A glycine sits partway along a helix of the molybdate transport repressor ModE-like protein from Actinocrispum wychmicini, leaving a gap among neighbours with real side chains. That protein, or possibly one domain of it, is the target here, and the binder is an 80-residue minibinder.

The target sequence: MVERRTKVSARHRHGENVSLRQLEYFVATASHRTITAAARKLGVSQSTLSQQLSELERIVGARLLVRHSGGVTLTEAGRVLAGRAQRVLTEVGHAVLATRAAAHRDPRS

The starting binder: SREEAEETILAILLEILEDVENGDNSGAFFWIFVLDQFLKENGVYPELLELVRKSLEDEDEDPKDALKRLIDEFRESIEQ

This is the structural model for those sequences.
């Protein structure tokens, strides 16, 4: 009985992780102020971008964007996430570059 | 150090070029974003981001050729 409750809990939490792609899509949308413009810059469909942004909001448990006829604006939660997401994405880039630099210095690479 | 920052900038520019060459707009956006943050954090080459943006948005020149020229100019400027 007790062991089965842990299994169910892990399944729920495992399926609700924020992805780096969702953060990138969110940052792009915040920067370009419309779903259409962000989708164009990202090379994805407008429907794909909108779906991923809605999923991000569901996972985070907060509205991040307010959609209106002139485009999108950030909520207060959206502004917080945008600042944090920028740092996360930057650190991913730095990690990739540092790893590639280390591989180039290794004689076995 | 200044030399390490310049090497990092060059690596990022080459990532942007590779993504543009492959038609990977999402990847290019990612590395342009990384470039912007890196330049701000290190307080160097403040005009470089705009030059990259112009290279990609100039409809009179192939973005790949414009970006290659920018990268060559940058590489020459940090080498002697």
């Amino acid at each position: 009985m007790v062991e089965r409750r842990t299994k169910v809990s892990a399944r729920h939490r495992h399926g609700e992780n924020v992805s780096l792609r969702q953060l990138e899509y969110f940052v792009a949308t915040a920067s370009h102020r419309t779903i259409t413009a962000a989708a164009r810059k990202l090379g994805v469909s407008q429907s794909t971008l909108s779906q991923q942004l809605s999923e991000l909001e569901r996972i985070v448990g907060a509205r991040l964007l307010v959609r209106h006829s002139g485009g999108v604006t950030l909520t207060e939660a959206g502004r917080v996430l945008a600042g944090r997401a920028q740092r996360v994405l930057t650190e991913v880039g730095h990690a990739v570059l540092a790893t590639r630099a280390a591989a180039h210095r290794d004689p076995r690479s | 150090s200044r030399e390490e920052a310049e090497e990092t900038i060059l690596a990022i520019l080459l990532e942007i070029l590779e993504d543009v060459e492959n038609g990977d707009n999402s990847g290019a956006f990612f590395w342009i974003f990384v470039l912007d943050q890196f330049l701000k954090e290190n307080g160097v080459y403040p005009e470089l981001l705009e030059l990259v943006r112009k290279s990609l948005e100039d409809e009179d020149e192939d973005p790949k050729d414009a970006l290659k020229r920018l990268i060559d100019e940058f590489r020459e400027s940090i080498e002697q």

Every structure here is computed, and every effect comes from comparing predicted interfaces, with nothing measured. Each variant is built on the best design so far, called the template, and judged against it. The first template is the starting binder, which cannot be placed on the target with confidence.

Problem. What happens when the binder's second helix takes N to L at position 25 and F to L at position 29?

Solution. The pair is expected to hurt. Neither the template nor the variant settles into a reliable pose, so there are no contacts to explain the result. The template stays.

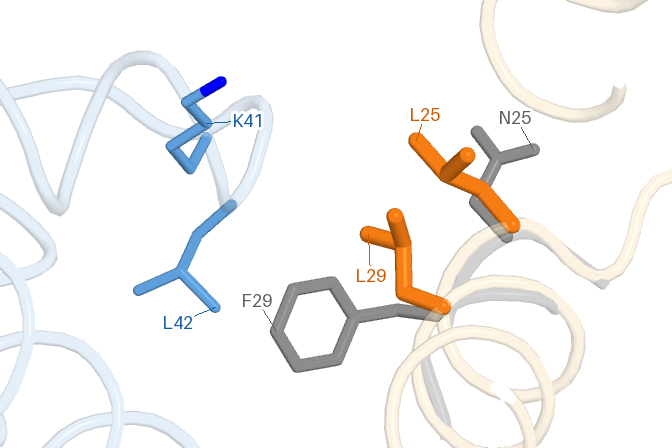
The changes to L at positions 25 and 29 near target K41 and L42, with the old binder laid onto the new pose, old side chains gray, new ones orange and target residues blue. Here and below, any dashes link polar atoms that lie close in one sampled model; the text goes by what most predictions agree on, which may be fewer bonds.

Problem. How does the design fare with V to I at position 34 and E to M at position 41, in the same helix?

Solution. These changes are expected to hurt as well. They add hydrophobic bulk and remove a charge, but the binder's placement remains uncertain and no contact accounts for the decline. Both are dropped.

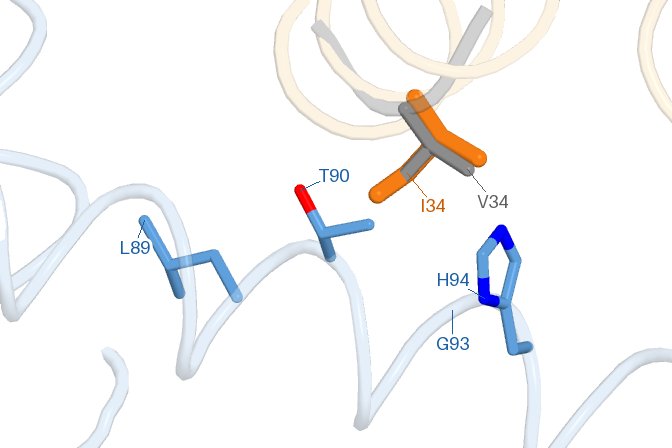
V to I at position 34, with target L89, T90, G93 and H94.

Problem. What follows from F to L at position 33 and F to T at position 38, also in the second helix?

Solution. Together they are expected to help greatly, and the variant becomes the template. The binder now has a defined pose. Its L33 rests against target V27 and makes a backbone hydrogen bond to target Q86, while its T38 hydrogen-bonds to target H94. Shedding two bulky rings may let the helix lie closer to the target, though neither change can be credited alone.

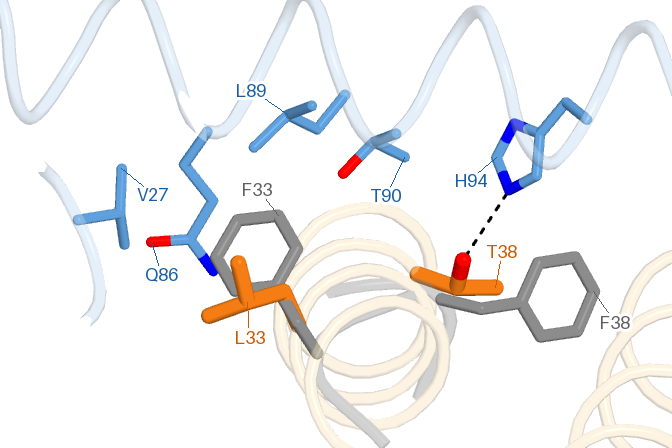
F to L at position 33 and F to T at position 38, with target V27, Q86, L89, T90 and H94.

Problem. On this template, what is the effect of N to Y at position 25 and F to M at position 29?

Solution. The combination is expected to hurt and is set aside. Binder N25 lies against target L42, whereas the tyrosine only grazes target K41. The ring of binder F29 covers target E24, A28 and L42, but methionine trades these for K41. Binder F30 picks up target E24, which apparently does not make up for leaving the hydrophobic patch at A28 and L42.

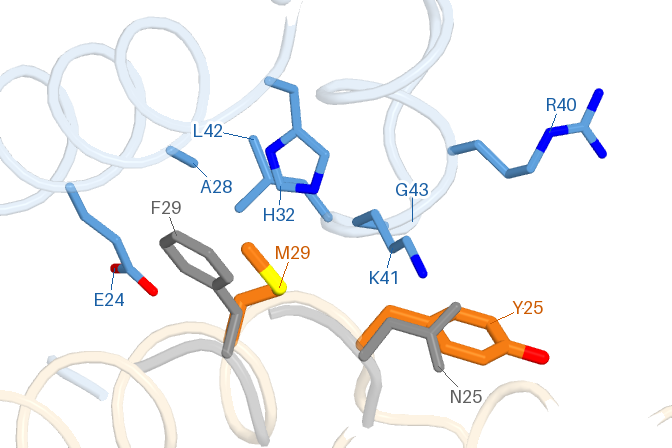
N to Y at position 25 and F to M at position 29, with target E24, A28, K41, L42 and nearby residues.

Problem. What about N to P at position 25 with Q to R at position 37, further along that helix?

Solution. No real difference is expected, so the template stands. The proline keeps asparagine's contact with target L42 and adds G43. The arginine touches target T90, as glutamine does, and also R87, which brings two positive charges close. Binder D36 loses its hydrogen bond to target Q86.

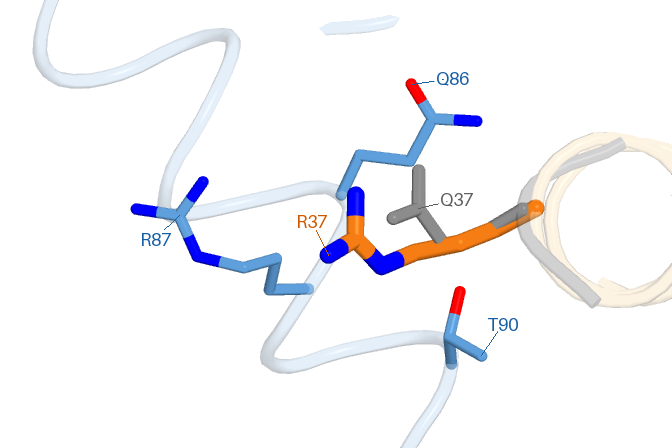
Q to R at position 37, with target Q86, R87 and T90.

Problem. How does the binder respond to A to I at position 11, in its first helix, and W to M at position 31, in its second?

Solution. This variant is expected to hurt badly and is discarded. In the template, binder A11 meets target L97, and the broad ring of binder W31 spreads over target G93, V96 and L97. After the changes, no dependable pose remains. Methionine may be too narrow to cover the gap at the glycine, or isoleucine may crowd L97, or both.

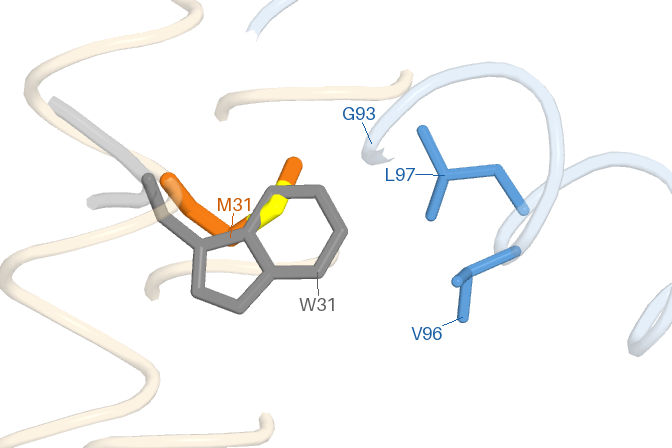
W to M at position 31, with target G93, V96 and L97.

Problem. What does Q to R at position 37 do by itself?

Solution. It is expected to leave things much as they are, and is not kept. Again the arginine reaches target R87 as well as T90, and the bond from binder D36 to target Q86 disappears. The added contact may offset the charge repulsion. The matching outcome also suggests that the earlier proline at position 25 matters little.

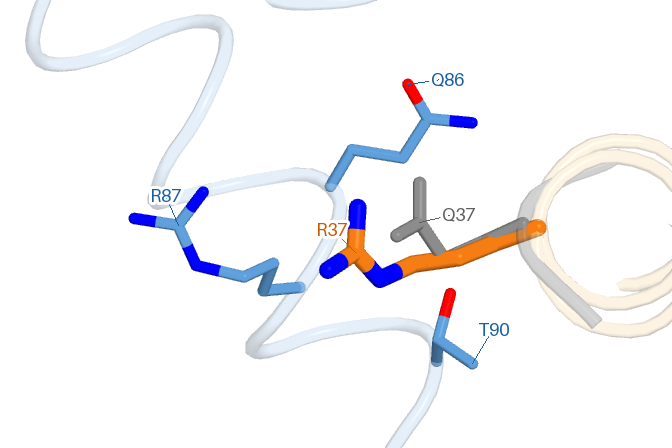
Q to R at position 37 alone, with target Q86, R87 and T90.

Problem. What comes of A to F at position 11 and N to M at position 25?

Solution. The two are expected to hurt considerably, and the template is unchanged. Methionine preserves the contact with target L42, but phenylalanine, for all its size, has less contact with target L97 than alanine does. Binder V34 shifts from target T90 to G93, and binder D36 lets go of target Q86. A large residue at position 11 may displace the binder, which would fit the isoleucine variant too, though neither is tested alone.

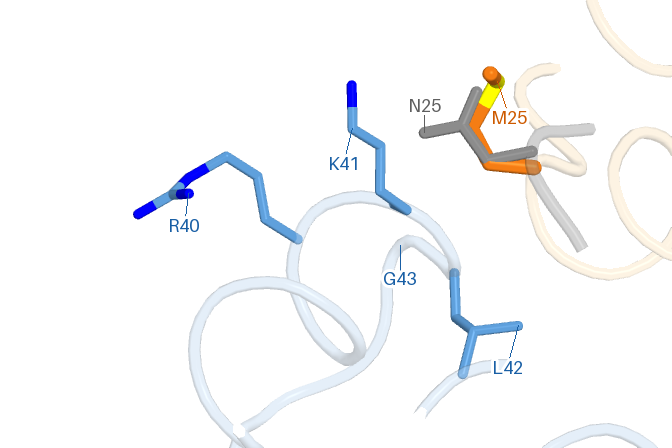
N to M at position 25, with target R40, K41, L42 and G43.

Problem. What is the result of L to V at position 33?

Solution. This change is expected to help, and it is carried forward. Leucine touches target V27 and bonds through its backbone to Q86, while valine sits against target Q86 and L89. Binder V34 gains target G93, so the shorter side chain probably lets the helices nest more closely. The hydrogen bond from binder D36 to target Q86 is lost again and appears dispensable.

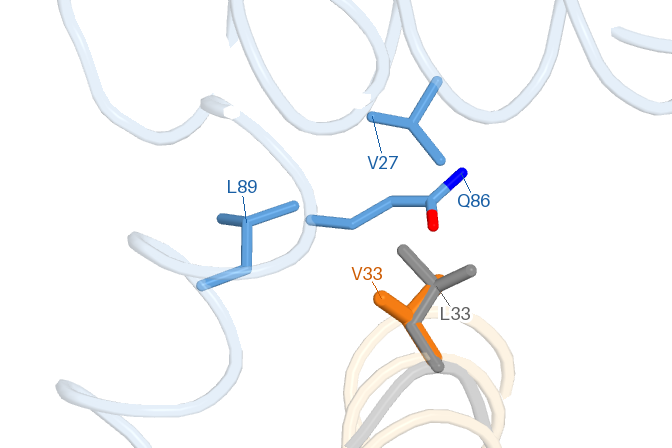
L to V at position 33, with target V27, Q86 and L89.

Problem. How do E to L at position 15, in the first helix, and V to A at position 33 play out?

Solution. They are expected to hurt severely, and neither is retained. The variant can no longer be positioned reliably. The template has a salt bridge from binder E15 to target R100, which leucine cannot form, and its V33 meets target Q86 and L89, which alanine may be too short to reach. Either loss could be responsible.

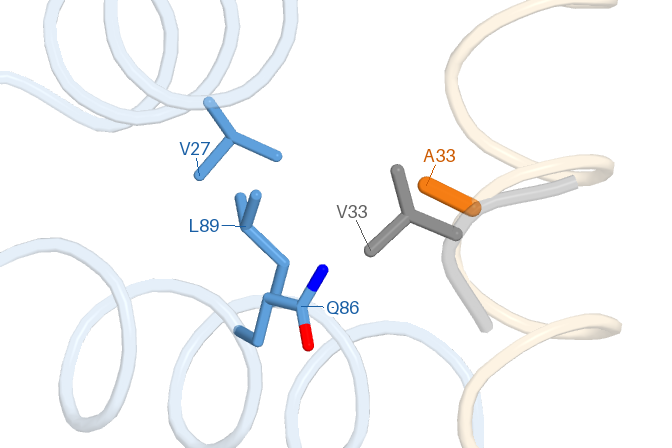
V to A at position 33, with target V27, Q86 and L89.

Problem. What if the first helix takes I to V at position 12 and E to R at position 15?

Solution. The variant is expected to hurt, so the template holds. Binder I12 leans on target L97, which the shorter valine only brushes. Arginine replaces the salt bridge to target R100 with a meeting of like charges, and binder V34 slips off target G93. Both looser packing and repulsion plausibly contribute.

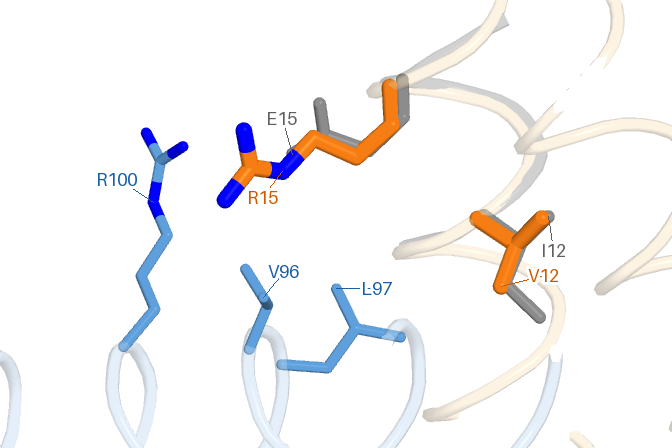
I to V at position 12 and E to R at position 15, with target V96, L97 and R100.

Problem. What does F to A at position 30, in the second helix, do?

Solution. On its own it is expected to hurt a great deal, and it is rejected. The phenylalanine lies across target L89, V92 and G93, whereas alanine touches only target E24. The ring most likely fills the hydrophobic hollow beside the glycine, which a methyl group leaves empty.

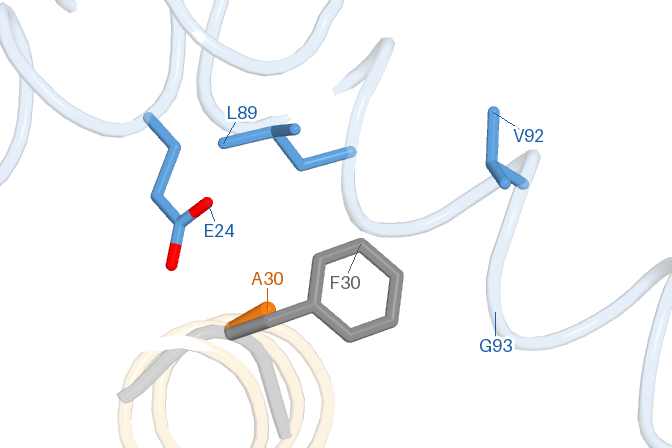
F to A at position 30, with target E24, L89, V92 and G93.

Problem. How does T to F at position 38 fare alongside L to V at position 49, in the third helix?

Solution. The pair is expected to hurt sharply and is left behind. Binder T38 hydrogen-bonds to target H94, but phenylalanine has no hydroxyl and scarcely meets the histidine. Position 49 has no consistent target contact with either residue. That points toward position 38, although the valine could disturb the binder's own fold.

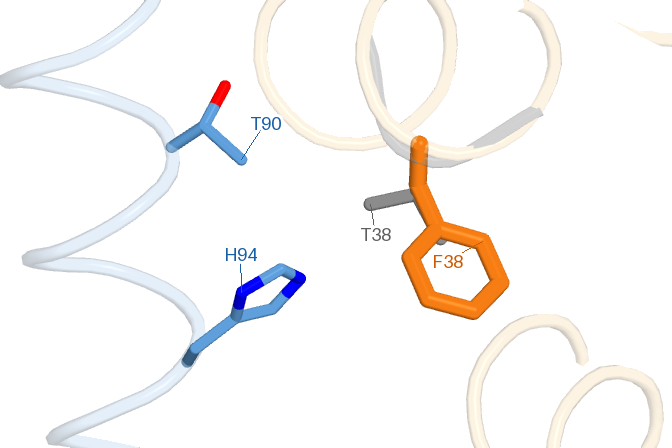
T to F at position 38, with target T90 and H94.

Problem. What happens with E to Y at position 15 and V to D at position 34?

Solution. These changes are expected to hurt heavily, and the template remains. The pose becomes uncertain. Tyrosine lacks the negative charge that pairs binder E15 with target R100, and aspartate puts a charge where binder V34 fits against target T90 and G93. Burying that charge would probably be costly, but the two effects cannot be separated.

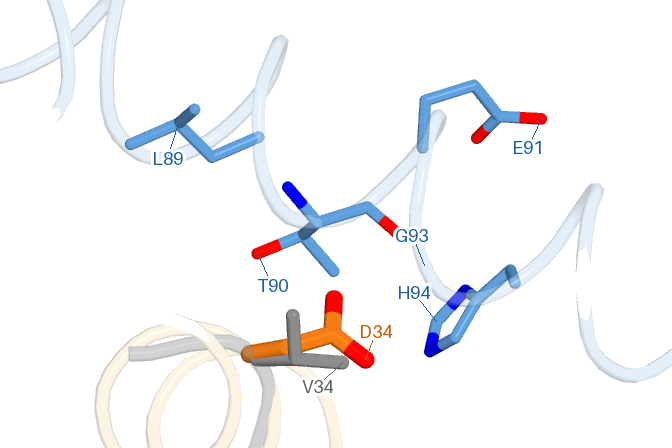
V to D at position 34 near target L89, T90, E91, G93 and H94, with the variant laid onto the earlier design's pose.

Problem. What is the effect of S to E at position 26 and Q to N at position 37, both in the second helix?

Solution. The variant is expected to help and becomes the template. Binder S26 hydrogen-bonds to target E24. The longer glutamate instead forms a salt bridge with target R21, hydrogen-bonds to Y25, and lies along Y25, L42 and V44. At position 37, asparagine keeps glutamine's contact with target T90 and adds a hydrogen bond to it. Both seem to match polar groups to suitable partners, and their shares of the gain are unknown.

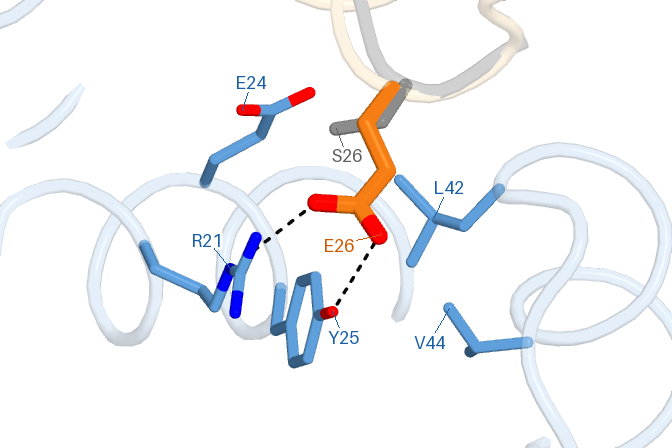
S to E at position 26, with target R21, E24, Y25, L42 and V44.

Problem. What follows from E to F at position 26 and F to Y at position 30?

Solution. Together they are expected to hurt markedly, and they are not adopted. Phenylalanine at position 26 still touches target R21, Y25, L42 and V44 and adds E24, but forms neither the salt bridge nor the hydrogen bond. Tyrosine at position 30 hydrogen-bonds to the backbone of target L89 and G93, yet loses the contact with V92 and the backbone bond to E24. Binder N25, F29 and V34 also lose target G43, E24 and G93 respectively, suggesting that the extra bulk shifts the helix.

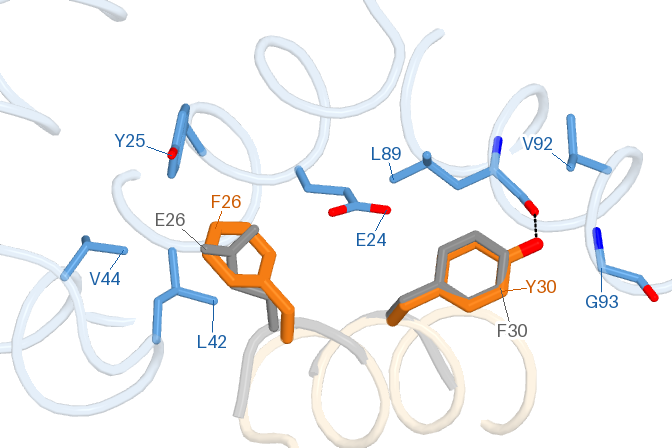
E to F at position 26 and F to Y at position 30, with target E24, Y25, L42, V44, L89, V92 and G93.

Problem. What does E to K at position 57, in the third helix, bring?

Solution. Its expected effect is negligible, and the template is kept. Binder E57 forms a salt bridge with target K41, while lysine finds no lasting partner. The bridge probably adds little, as is common for charge pairs exposed to water.

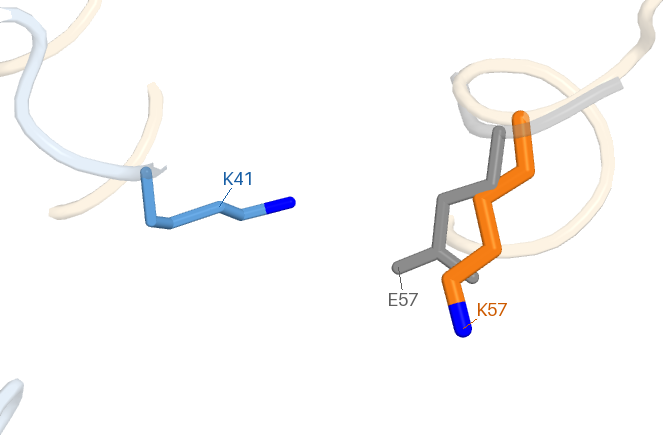
E to K at position 57, with target K41.

The best design overall carries S to E at position 26, F to V at position 33, Q to N at position 37 and F to T at position 38. It has a confidently modelled interface and is predicted to be far better than the start.

Its sequence: SREEAEETILAILLEILEDVENGDNEGAFFWIVVLDNTLKENGVYPELLELVRKSLEDEDEDPKDALKRLIDEFRESIEQ

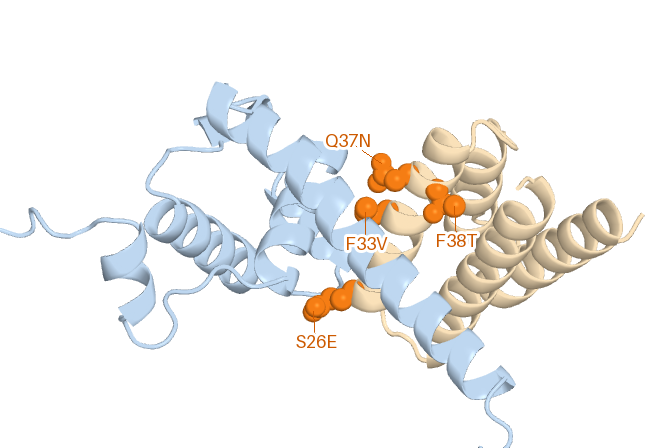
The whole final complex, with the target pale blue, the binder pale orange and side chains that differ from the start as orange spheres.

The predictions favor a binder helix with a hydrophobic face against the target's stretch from L89 to L97. Binder F30, the best-supported anchor, covers target L89, V92 and G93, with binder W31 over G93, V96 and L97 and binder F29 over A28 and L42. Compact valines suit positions 33 and 34. From the first helix, a small A11 and a longer I12 meet target L97.

Around that core, the predictions favor acids at binder positions 15 and 26, facing target R100 and R21, and short hydrogen-bonding side chains at positions 37 and 38, facing target T90 and H94. The bonds from binder D36 and E57 appear optional. The clearest thing to avoid is stripping the ring from position 30. On the evidence of paired changes, the predictions also disfavor bulk at positions 11 and 38, methionine at 29 or 31, a charge at 34, and loss of the acid at 15 or 26.